Shaping a minibinder against NapG

The target is NapG, a bacterial ferredoxin-type protein. Its site combines a strand edge around residues of mixed character, several charged patches, and a stretch of helix and loop near the C-terminus. The binder is a 90-residue miniprotein of helices and strands.

Target sequence: MTTHSRRDVLRKGVQIGAVGVGAGLLWGLFLQKTGRAQGFVPRPPGALPPNEFETACSKCGLCVEACPYDTLKLAGFKDIAAPGTPFFEPREIPCYMCRDIPCVKACPSGALPHTFEDITKAKMGVAAIDHNSCLSWQGLRCEICYRDCPEQNKAIIIENHPRLLSKHAMFVPVVMPDSCTGCGLCVHSCPTDRPSINIVDPEKFLGKIGDHYRLGWKEKLDARAVPEAPMKDAGKPGGLDFLNSELP

Starting binder: MEERVRVLVERLMVFIRANFPEEVLEDAEYIREYFEERLEDLARNPRDNLIVVKIGGVFFFIVKKGGKLRVVPRIVRSYEEHDRIVEELR

Structure prediction before any mutation:
């Protein structure tokens, strides 16, 4: 009967512990990188780019006090945003795009620069639709995000799509990112339990194309099913002059 | 349904049948129903003045200005061009 030495048992225990610690550290680094890559919350309108904002923000809370809708809150330890810095959760309370932008005017440090004067130029984020959970993209009639968008017809339009998922044509909301301010009114209004439209980081998602997303903001718009000839009017039915003739 | 809406919807359907390929025309009845609903809302609501609907590669800008309805179909090739057209039509 051979017995293992105490050194062999101890050596195996050390090796098992070292593997466990190494795996835990690798998993922790993976979770940190994953969280950083996906961790996004919108800042007040006109905020400096993320790294500059966190450096410039004095954590005073004056923008939070100035917001008339209680949209802004200061981050705690558990929030994605750096503690003490302002952010909002669009599903709870979206930015209502105040024309006088009181949050910016209240900022003393320049993290929200006073040169930011046009709320329609805000880039708090960009709306992205999850086509797999969106009622409209699943074949139901829903246009709530379109109807509630402060930049309606500029930032959100309606697009006809073929019968891919239903018995009839789909008329689905599509985000036009150049005019999206990231205000989150669409997120707040979305009827699904988990909103099917969310505000995402424009720097991480601009130029990406999903099967059912309009995330390629700098790419050409899809021109498939476009008329082959110019839509010229010769005064006949089906021309532009006919279409715009005087109505009753 | 308001008479000007009925006439405009019928003209839109004639325009679509004349200028779009069969893939779009398979949906013609549903496209008509959609325009009927949207144009009734546009005509009825005094604060609504624009609808943008994309069908195939064509953006239909339907404008109510001074109580008059006008249709501006466009092939739009960039988001900046889209924004410019919306500002011009408002």
């Amino acid at each position: 009967m051979t017995t293992h030495s105490r050194r062999d048992v101890l050596r195996k225990g050390v090796q098992i512990g070292a593997v466990g610690v190494g795996a835990g550290l690798l998993w922790g680094l993976f979770l940190q990188k994953t969280g950083r890559a996906q961790g996004f919350v919108p800042r007040p309108p006109g905020a400096l780019p993320p790294n500059e904002f966190e450096t410039a923000c004095s954590k005073c809370g004056l923008c939070v006090e100035a917001c008339p809708y209680d949209t802004l809150k200061l981050a705690g330890f558990k929030d994605i945003a750096a503690p003490g810095t302002p952010f909002f959760e669009p599903r709870e309370i979206p930015c209502y795009m105040c024309r006088d932008i009181p949050c910016v005017k209240a900022c003393p440090s320049g993290a929200l620069p006073h040169t930011f004067e046009d709320i329609t130029k805000a880039k708090m984020g960009v709306a992205a639709i999850d086509h797999n959970s969106c009622l409209s993209w699943q074949g139901l009639r829903c246009e709530i995000c379109y109807r509630d968008c402060p930049e309606q017809n500029k930032a959100i339009i309606i697009e006809n799509h073929p019968r891919l998922l239903s018995k009839h044509a789909m008329f689905v909301p599509v985000v036009m990112p150049d005019s999206c301010t990231g205000c989150g009114l669409c997120v707040h209004s979305c009827p699904t339990d988990r909103p099917s439209i969310n505000i995402v980081d424009p720097e991480k998602f601009l130029g990406k194309i999903g099967d059912h997303y309009r995330l390629g903001w700098k790419e050409k718009l899809d021109a498939r099913a476009v008329p082959e000839a110019p839509m010229k009017d010769a005064g006949k039915p089906g021309g532009l002059d006919f279409l715009n003739s005087e109505l009753p | 349904m308001e008479e000007r809406v009925r006439v405009l919807v019928e003209r839109l359907m004639v325009f679509i049948r004349a200028n779009f390929p069969e893939e779009v025309l398979e949906d013609a009845e549903y496209i008509r129903e959609y325009f009927e609903e949207r144009l009734e809302d546009l005509a009825r609501n005094p604060r609504d003045n624009l609808i943008v609907v994309k069908i195939g590669g064509v953006f239909f800008f339907i404008v109510k200005k001074g109580g008059k309805l006008r249709v501006v179909p466009r092939i739009v090739r960039s988001y900046e061009e889209h924004d410019r057209i919306v500002e011009e039509l408002r």

All structures and outcomes here are computer predictions, and none is a measurement. Each mutant is made from the running best and compared with it. Edited residues always belong to the binder.

1. What do Arg11Met and Ser78Tyr do? In the first helix, Arg11 lies against target Phe242 and Leu243 and hydrogen-bonds to the backbone of Ser245 and Glu246. Loop residue Ser78 has no regular partner. Result: predicted binding is greatly reduced, and no reliable complex emerges. Methionine cannot make arginine's side-chain hydrogen bonds, which may explain the loss, though Tyr78 could contribute.

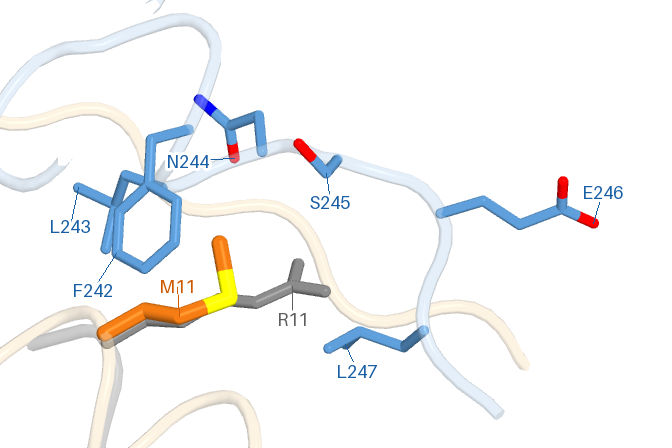
Arg11Met overlaid on the earlier pose near target Phe242 to Leu247, with the old side chain gray, the new one orange and target residues blue. These views use one predicted model apiece and draw its polar contacts as dashes; a bond that most other predictions lack is treated as absent in the text.

2. How about Asn19Tyr with Ile31Gln? Asn19, in the first helix, touches target Pro227 and Met231 and hydrogen-bonds to the Gly238 backbone. Ile31, in the second, meets target Phe171. Result: this mutant is a poorer predicted binder. Tyr19 reaches target Pro230, Asp233 and Gly239 but lacks the hydrogen bond. Gln31 sets a polar group against target Met170 and Phe171, probably a poorer match than isoleucine.

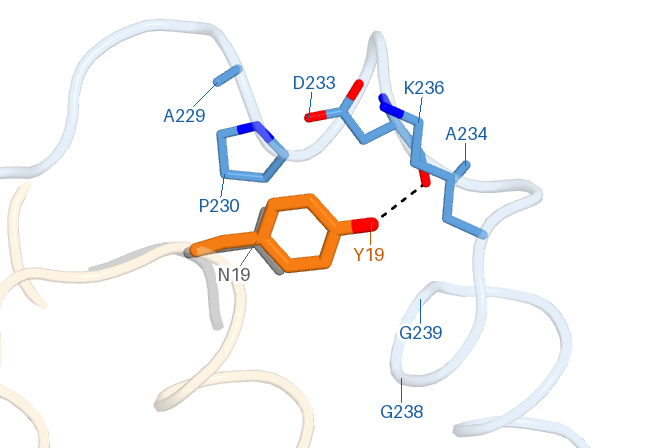
Asn19Tyr near target Pro230, Asp233, Gly238 and Gly239.

3. What follows from Glu26Leu and Arg77Met? The backbone of Glu26, in the second helix, hydrogen-bonds to target Arg163. Loop residue Arg77 makes no lasting contact. Result: the pair is computed to be strongly unfavorable, leaving the binder's placement uncertain. The contacts don't explain this, since leucine could form the same backbone bond.

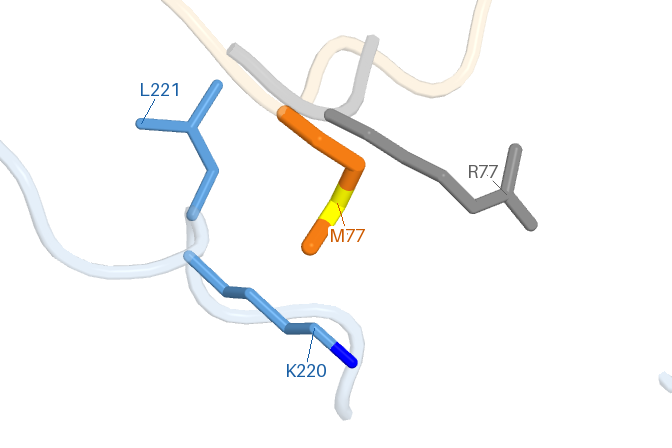
Arg77Met overlaid on the earlier pose near target Lys220 and Leu221.

4. What happens with Tyr30Arg and Lys54Gln? Tyr30, in the second helix, rests on target Arg163. Lys54, in the first strand, pairs its backbone with target Ile158 and Asn160 and forms a salt bridge with Glu159. Result: predicted binding is sharply reduced, with no dependable pose. Glutamine gives up the bridging charge, and Arg30 may repel target Arg163.

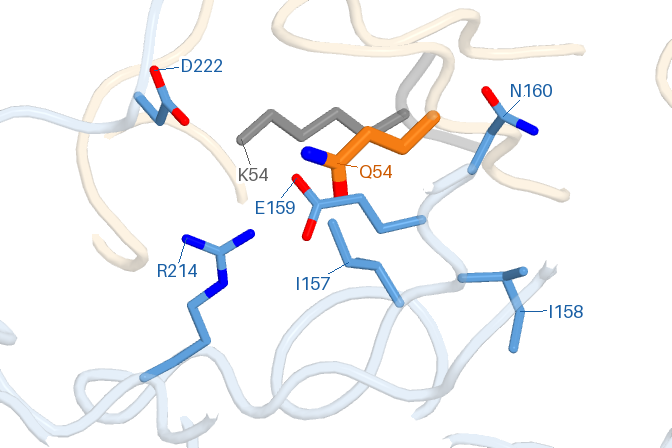
Lys54Gln overlaid on the earlier pose beside target Ile157 to Asn160.

5. How do Tyr34Phe and Asp83Glu fare? Tyr34, in the second helix, contacts target Arg141, Ile158 and Phe171 and hydrogen-bonds to Glu143. Asp83, in the third, hydrogen-bonds to target Ser179 near the like-charged Asp178. Result: the mutant is a better predicted binder and becomes the running best. Phe34 keeps just the hydrophobic partners, Ile158 and Phe171, while the longer Glu83 forms salt bridges with target Lys121 and Lys154. Either change could account for the gain.

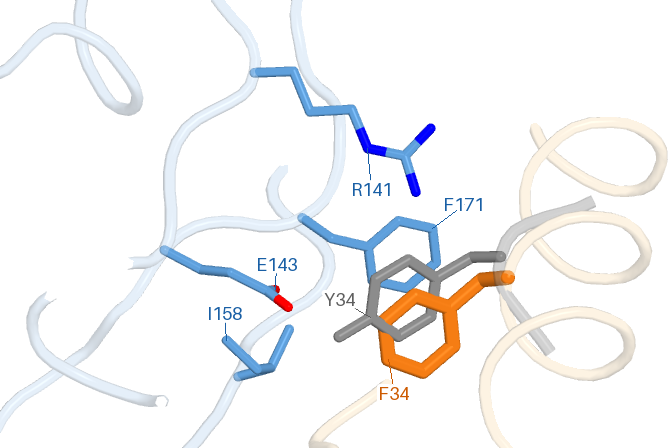
Tyr34Phe among target Arg141, Glu143, Ile158 and Phe171.

6. What comes of Val14Trp and Val53Met? Val14, in the first helix, touches target Pro237 and Phe242. Val53, in the first strand, touches target Ile158 and Phe171. Result: predicted binding is reduced. Trp14 loses Phe242, Met53 trades Ile158 for Asn160, and binder Val52 loses its backbone bond to target Ile158. The extra bulk may disturb the strand pairing.

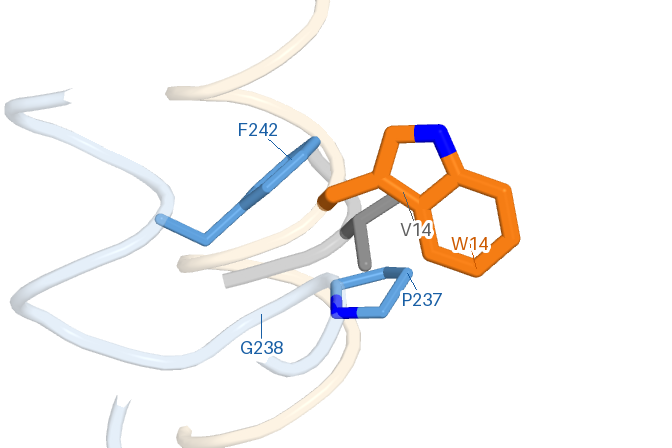
Val14Trp beside target Pro237, Gly238 and Phe242.

7. What is the effect of Ile51Leu with Lys54Asn? In the first strand, Ile51 only grazes target Tyr146 and Asn153, while Lys54 pairs with the target strand and bridges to Glu159. Result: this is a much poorer predicted binder, without a trustworthy pose. Another neutral amide has replaced Lys54, so the missing salt bridge is a reasonable suspect.

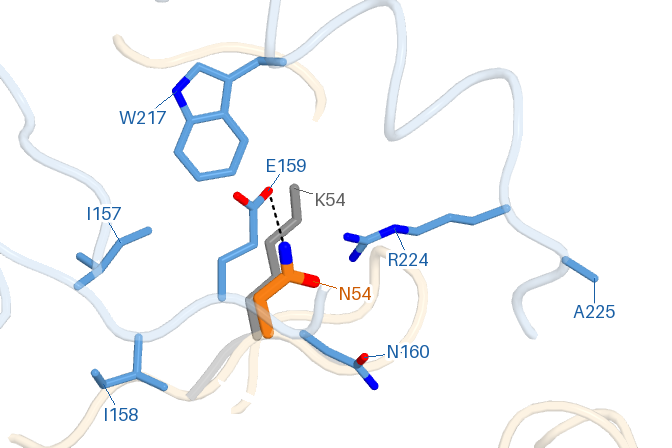
Lys54Asn beside target Ile157, Ile158, Glu159 and Asn160.

8. What about Asp27Leu and Glu83Trp? Asp27, in the second helix, brushes target Asn160, Pro162 and Met170. Glu83 bridges to target Lys121 and Lys154. Result: the edits are computed to be highly unfavorable, and the complex is no longer well defined. A large, uncharged ring probably suits this polar patch badly, although Leu27 may share the blame.

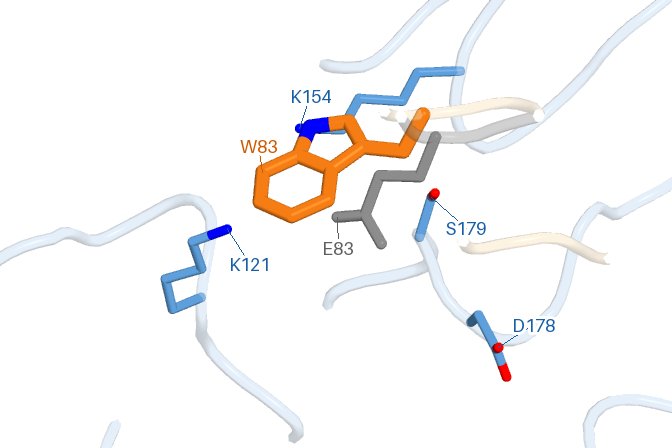
Glu83Trp overlaid on the earlier pose near target Lys121, Lys154, Asp178 and Ser179.

9. Where do Asp41Ser and Tyr79Glu lead? Asp41, in the second helix, just reaches target Arg147. Tyr79, in the third, lies on target Met176, Pro177, Asp178 and Trp217. Result: predicted binding is essentially unchanged, so the running best stays. Ser41 has no regular partner. Glu79 gains a salt bridge with target Arg214 but sits near the like-charged Asp178, effects that may cancel.

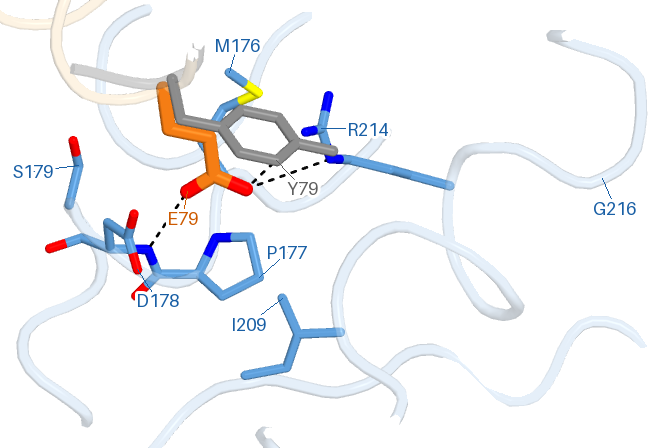
Tyr79Glu near target Met176, Asp178 and Arg214.

10. How does Ile51Leu do alongside Val71Ile? Ile51 lightly touches target Tyr146 and Asn153. Val71, in the third strand, contacts target Leu243, and its backbone hydrogen-bonds to Asn244. Result: predicted binding is improved, and both edits are kept. Their partners stay the same, so the contacts offer little explanation, though binder Arg11 gains a hydrogen bond to target Ser245. Leu51's presence here points further toward Lys54Asn as the problem in mutant 7.

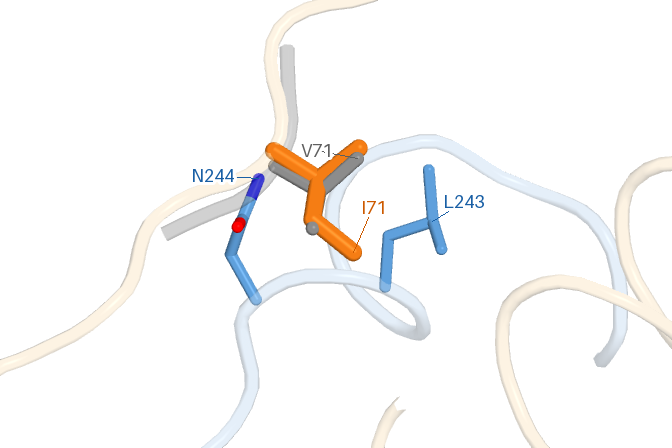
Val71Ile beside target Leu243 and Asn244.

11. What do Glu83Asp and Arg90Phe bring? Glu83 now rests against target Lys154, and the binder's terminal Arg90 sits near that same positive charge. Result: the mutant is a poorer predicted binder. Asp83 hydrogen-bonds to target Ser179 but lies close to Asp178, and Phe90 finds no steady partner. Binder His82 and Glu87 lose their polar bonds to target Lys154, which may be the cost.

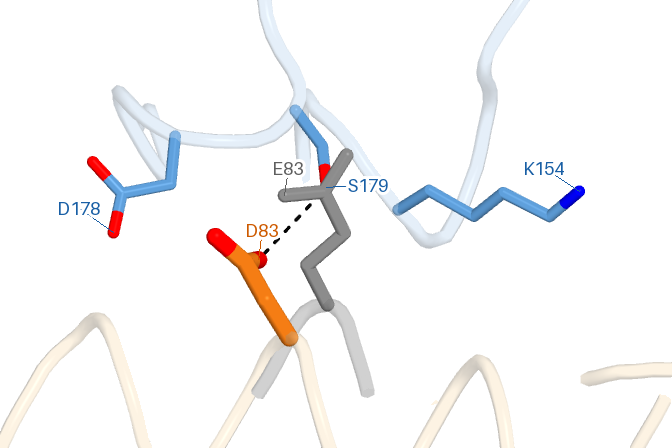
Glu83Asp among target Lys154, Asp178 and Ser179.

12. What happens with Tyr79Ser and His82Asn? In the third helix, Tyr79 covers target Met176, Pro177, Asp178 and Ile209. His82 touches target Met176 and hydrogen-bonds to the Lys154 backbone. Result: the pair is computed to be favorable, giving a new running best. Ser79 makes only glancing contact, and Asn82 bonds to the backbone of target Asn153. Binder Leu51 now packs against target Tyr146, and binder Val53 and Ile55 against Phe171. Smaller side chains may let the strand settle closer.

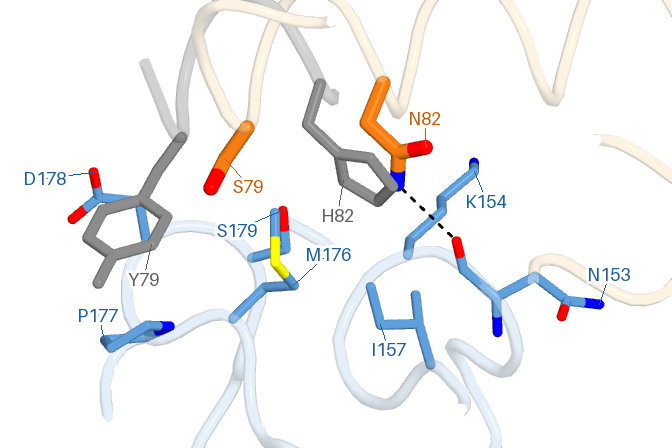
Tyr79Ser and His82Asn near target Asn153, Lys154, Met176 and Asp178.

13. How do Val52Tyr and Val58Leu fare? Val52, in the first strand, touches target Asn153 and Ile157, and its backbone bonds to Asn153 and Ile158. Val58, in the second, meets target Pro227. Result: predicted binding is greatly reduced. Tyr52 keeps the packing but loses those backbone bonds, and Leu58 only skims target Met231. The bulky ring plausibly pries the strands apart.

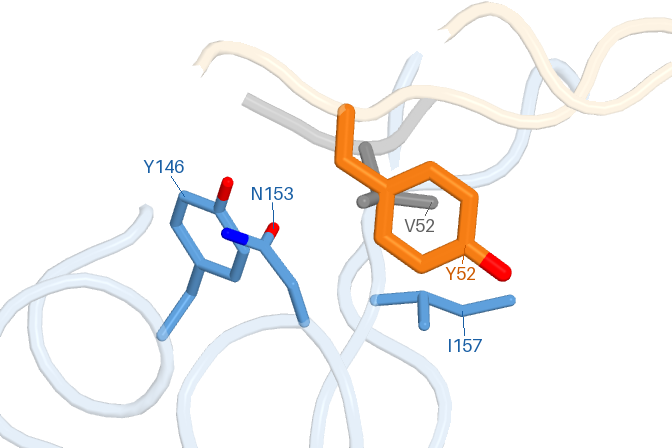
Val52Tyr near target Tyr146, Asn153 and Ile157.

14. What follows from Leu12Asn and Phe34Tyr? Leu12, in the first helix, grazes target Leu243. Phe34 lies against target Ile158 and Phe171. Result: this is a far poorer predicted binder, with no convincing pose. The starting design docks with Tyr34, so suspicion leans toward Asn12, which may weaken the binder's own hydrophobic packing.

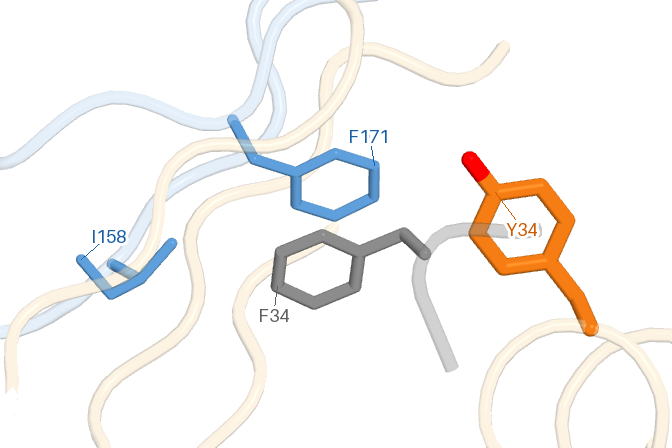
Phe34Tyr overlaid on the earlier pose beside target Ile158 and Phe171.

15. What comes of Val14Gln and Glu83Asp? Val14 contacts target Pro237 and Phe242. Glu83 touches target Lys154 and hydrogen-bonds to Ser179. Result: predicted binding is about the same, and neither edit is kept. Gln14 makes only light contact, while Asp83 preserves the Lys154 and Ser179 interactions, suggesting some latitude at both positions.

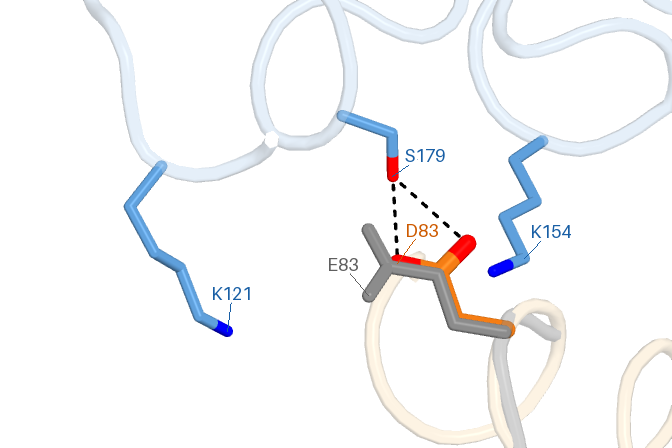
Glu83Asp near target Lys121, Lys154 and Ser179.

16. And Asn45Ser with Glu83Asp? Loop residue Asn45 has no steady target partner, and Glu83 again meets target Lys154 and Ser179. Result: the pair is computed to be roughly neutral, so the running best stands. Ser45 also makes no lasting contact, and Asp83 keeps both partners. Either acid seems to serve here, so the loss in mutant 11 may reflect Arg90Phe or that design's different third helix.

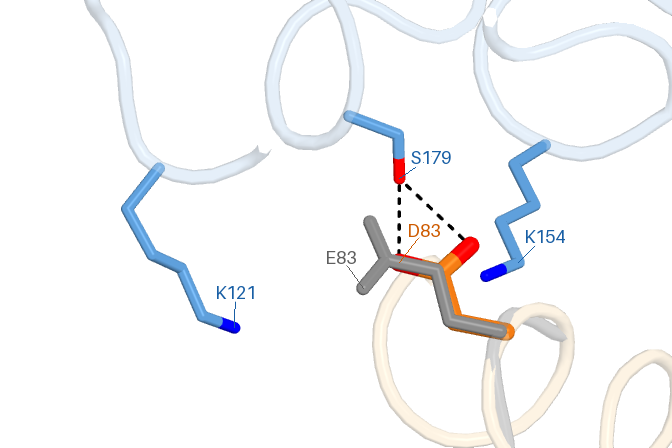
Glu83Asp with target Lys121, Lys154 and Ser179.

The overall best is mutant 12, which carries Tyr34Phe, Ile51Leu, Val71Ile, Tyr79Ser, His82Asn and Asp83Glu. It is a far better predicted binder than the start, with a confidently modelled interface.

Final binder: MEERVRVLVERLMVFIRANFPEEVLEDAEYIREFFEERLEDLARNPRDNLLVVKIGGVFFFIVKKGGKLRIVPRIVRSSEENERIVEELR

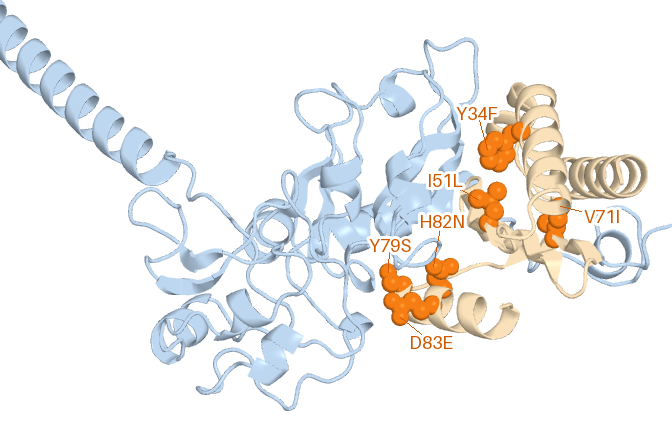
The final complex, with the target pale blue, the binder pale orange and side chains that differ from the start as orange spheres.

What does NapG want from a binder? Because edits come in pairs, single positions remain inferences. The predictions favor a strand, binder residues 50 to 55, that hydrogen-bonds to target Asn153, Ile158 and Asn160, with compact valines at 52 and 53 and Lys54 facing target Glu159. Hydrophobic binder residues Ile31, Phe34, Val53 and Ile55 cover target Phe171.

At the target's C-terminal stretch, the predictions favor binder Arg11 and Asn19 for hydrogen bonds to the backbone, with Phe15, Ile71 and Pro73 around target Leu243. In the binder's third helix they favor small polar residues at 79 and 82, and acids at 83 and 87 near target Lys154. The changes to avoid, on these predictions, are added bulk in the pairing strand, loss of the charge at 11 or 54, a polar residue at 12, and large aromatics at 19 or 83.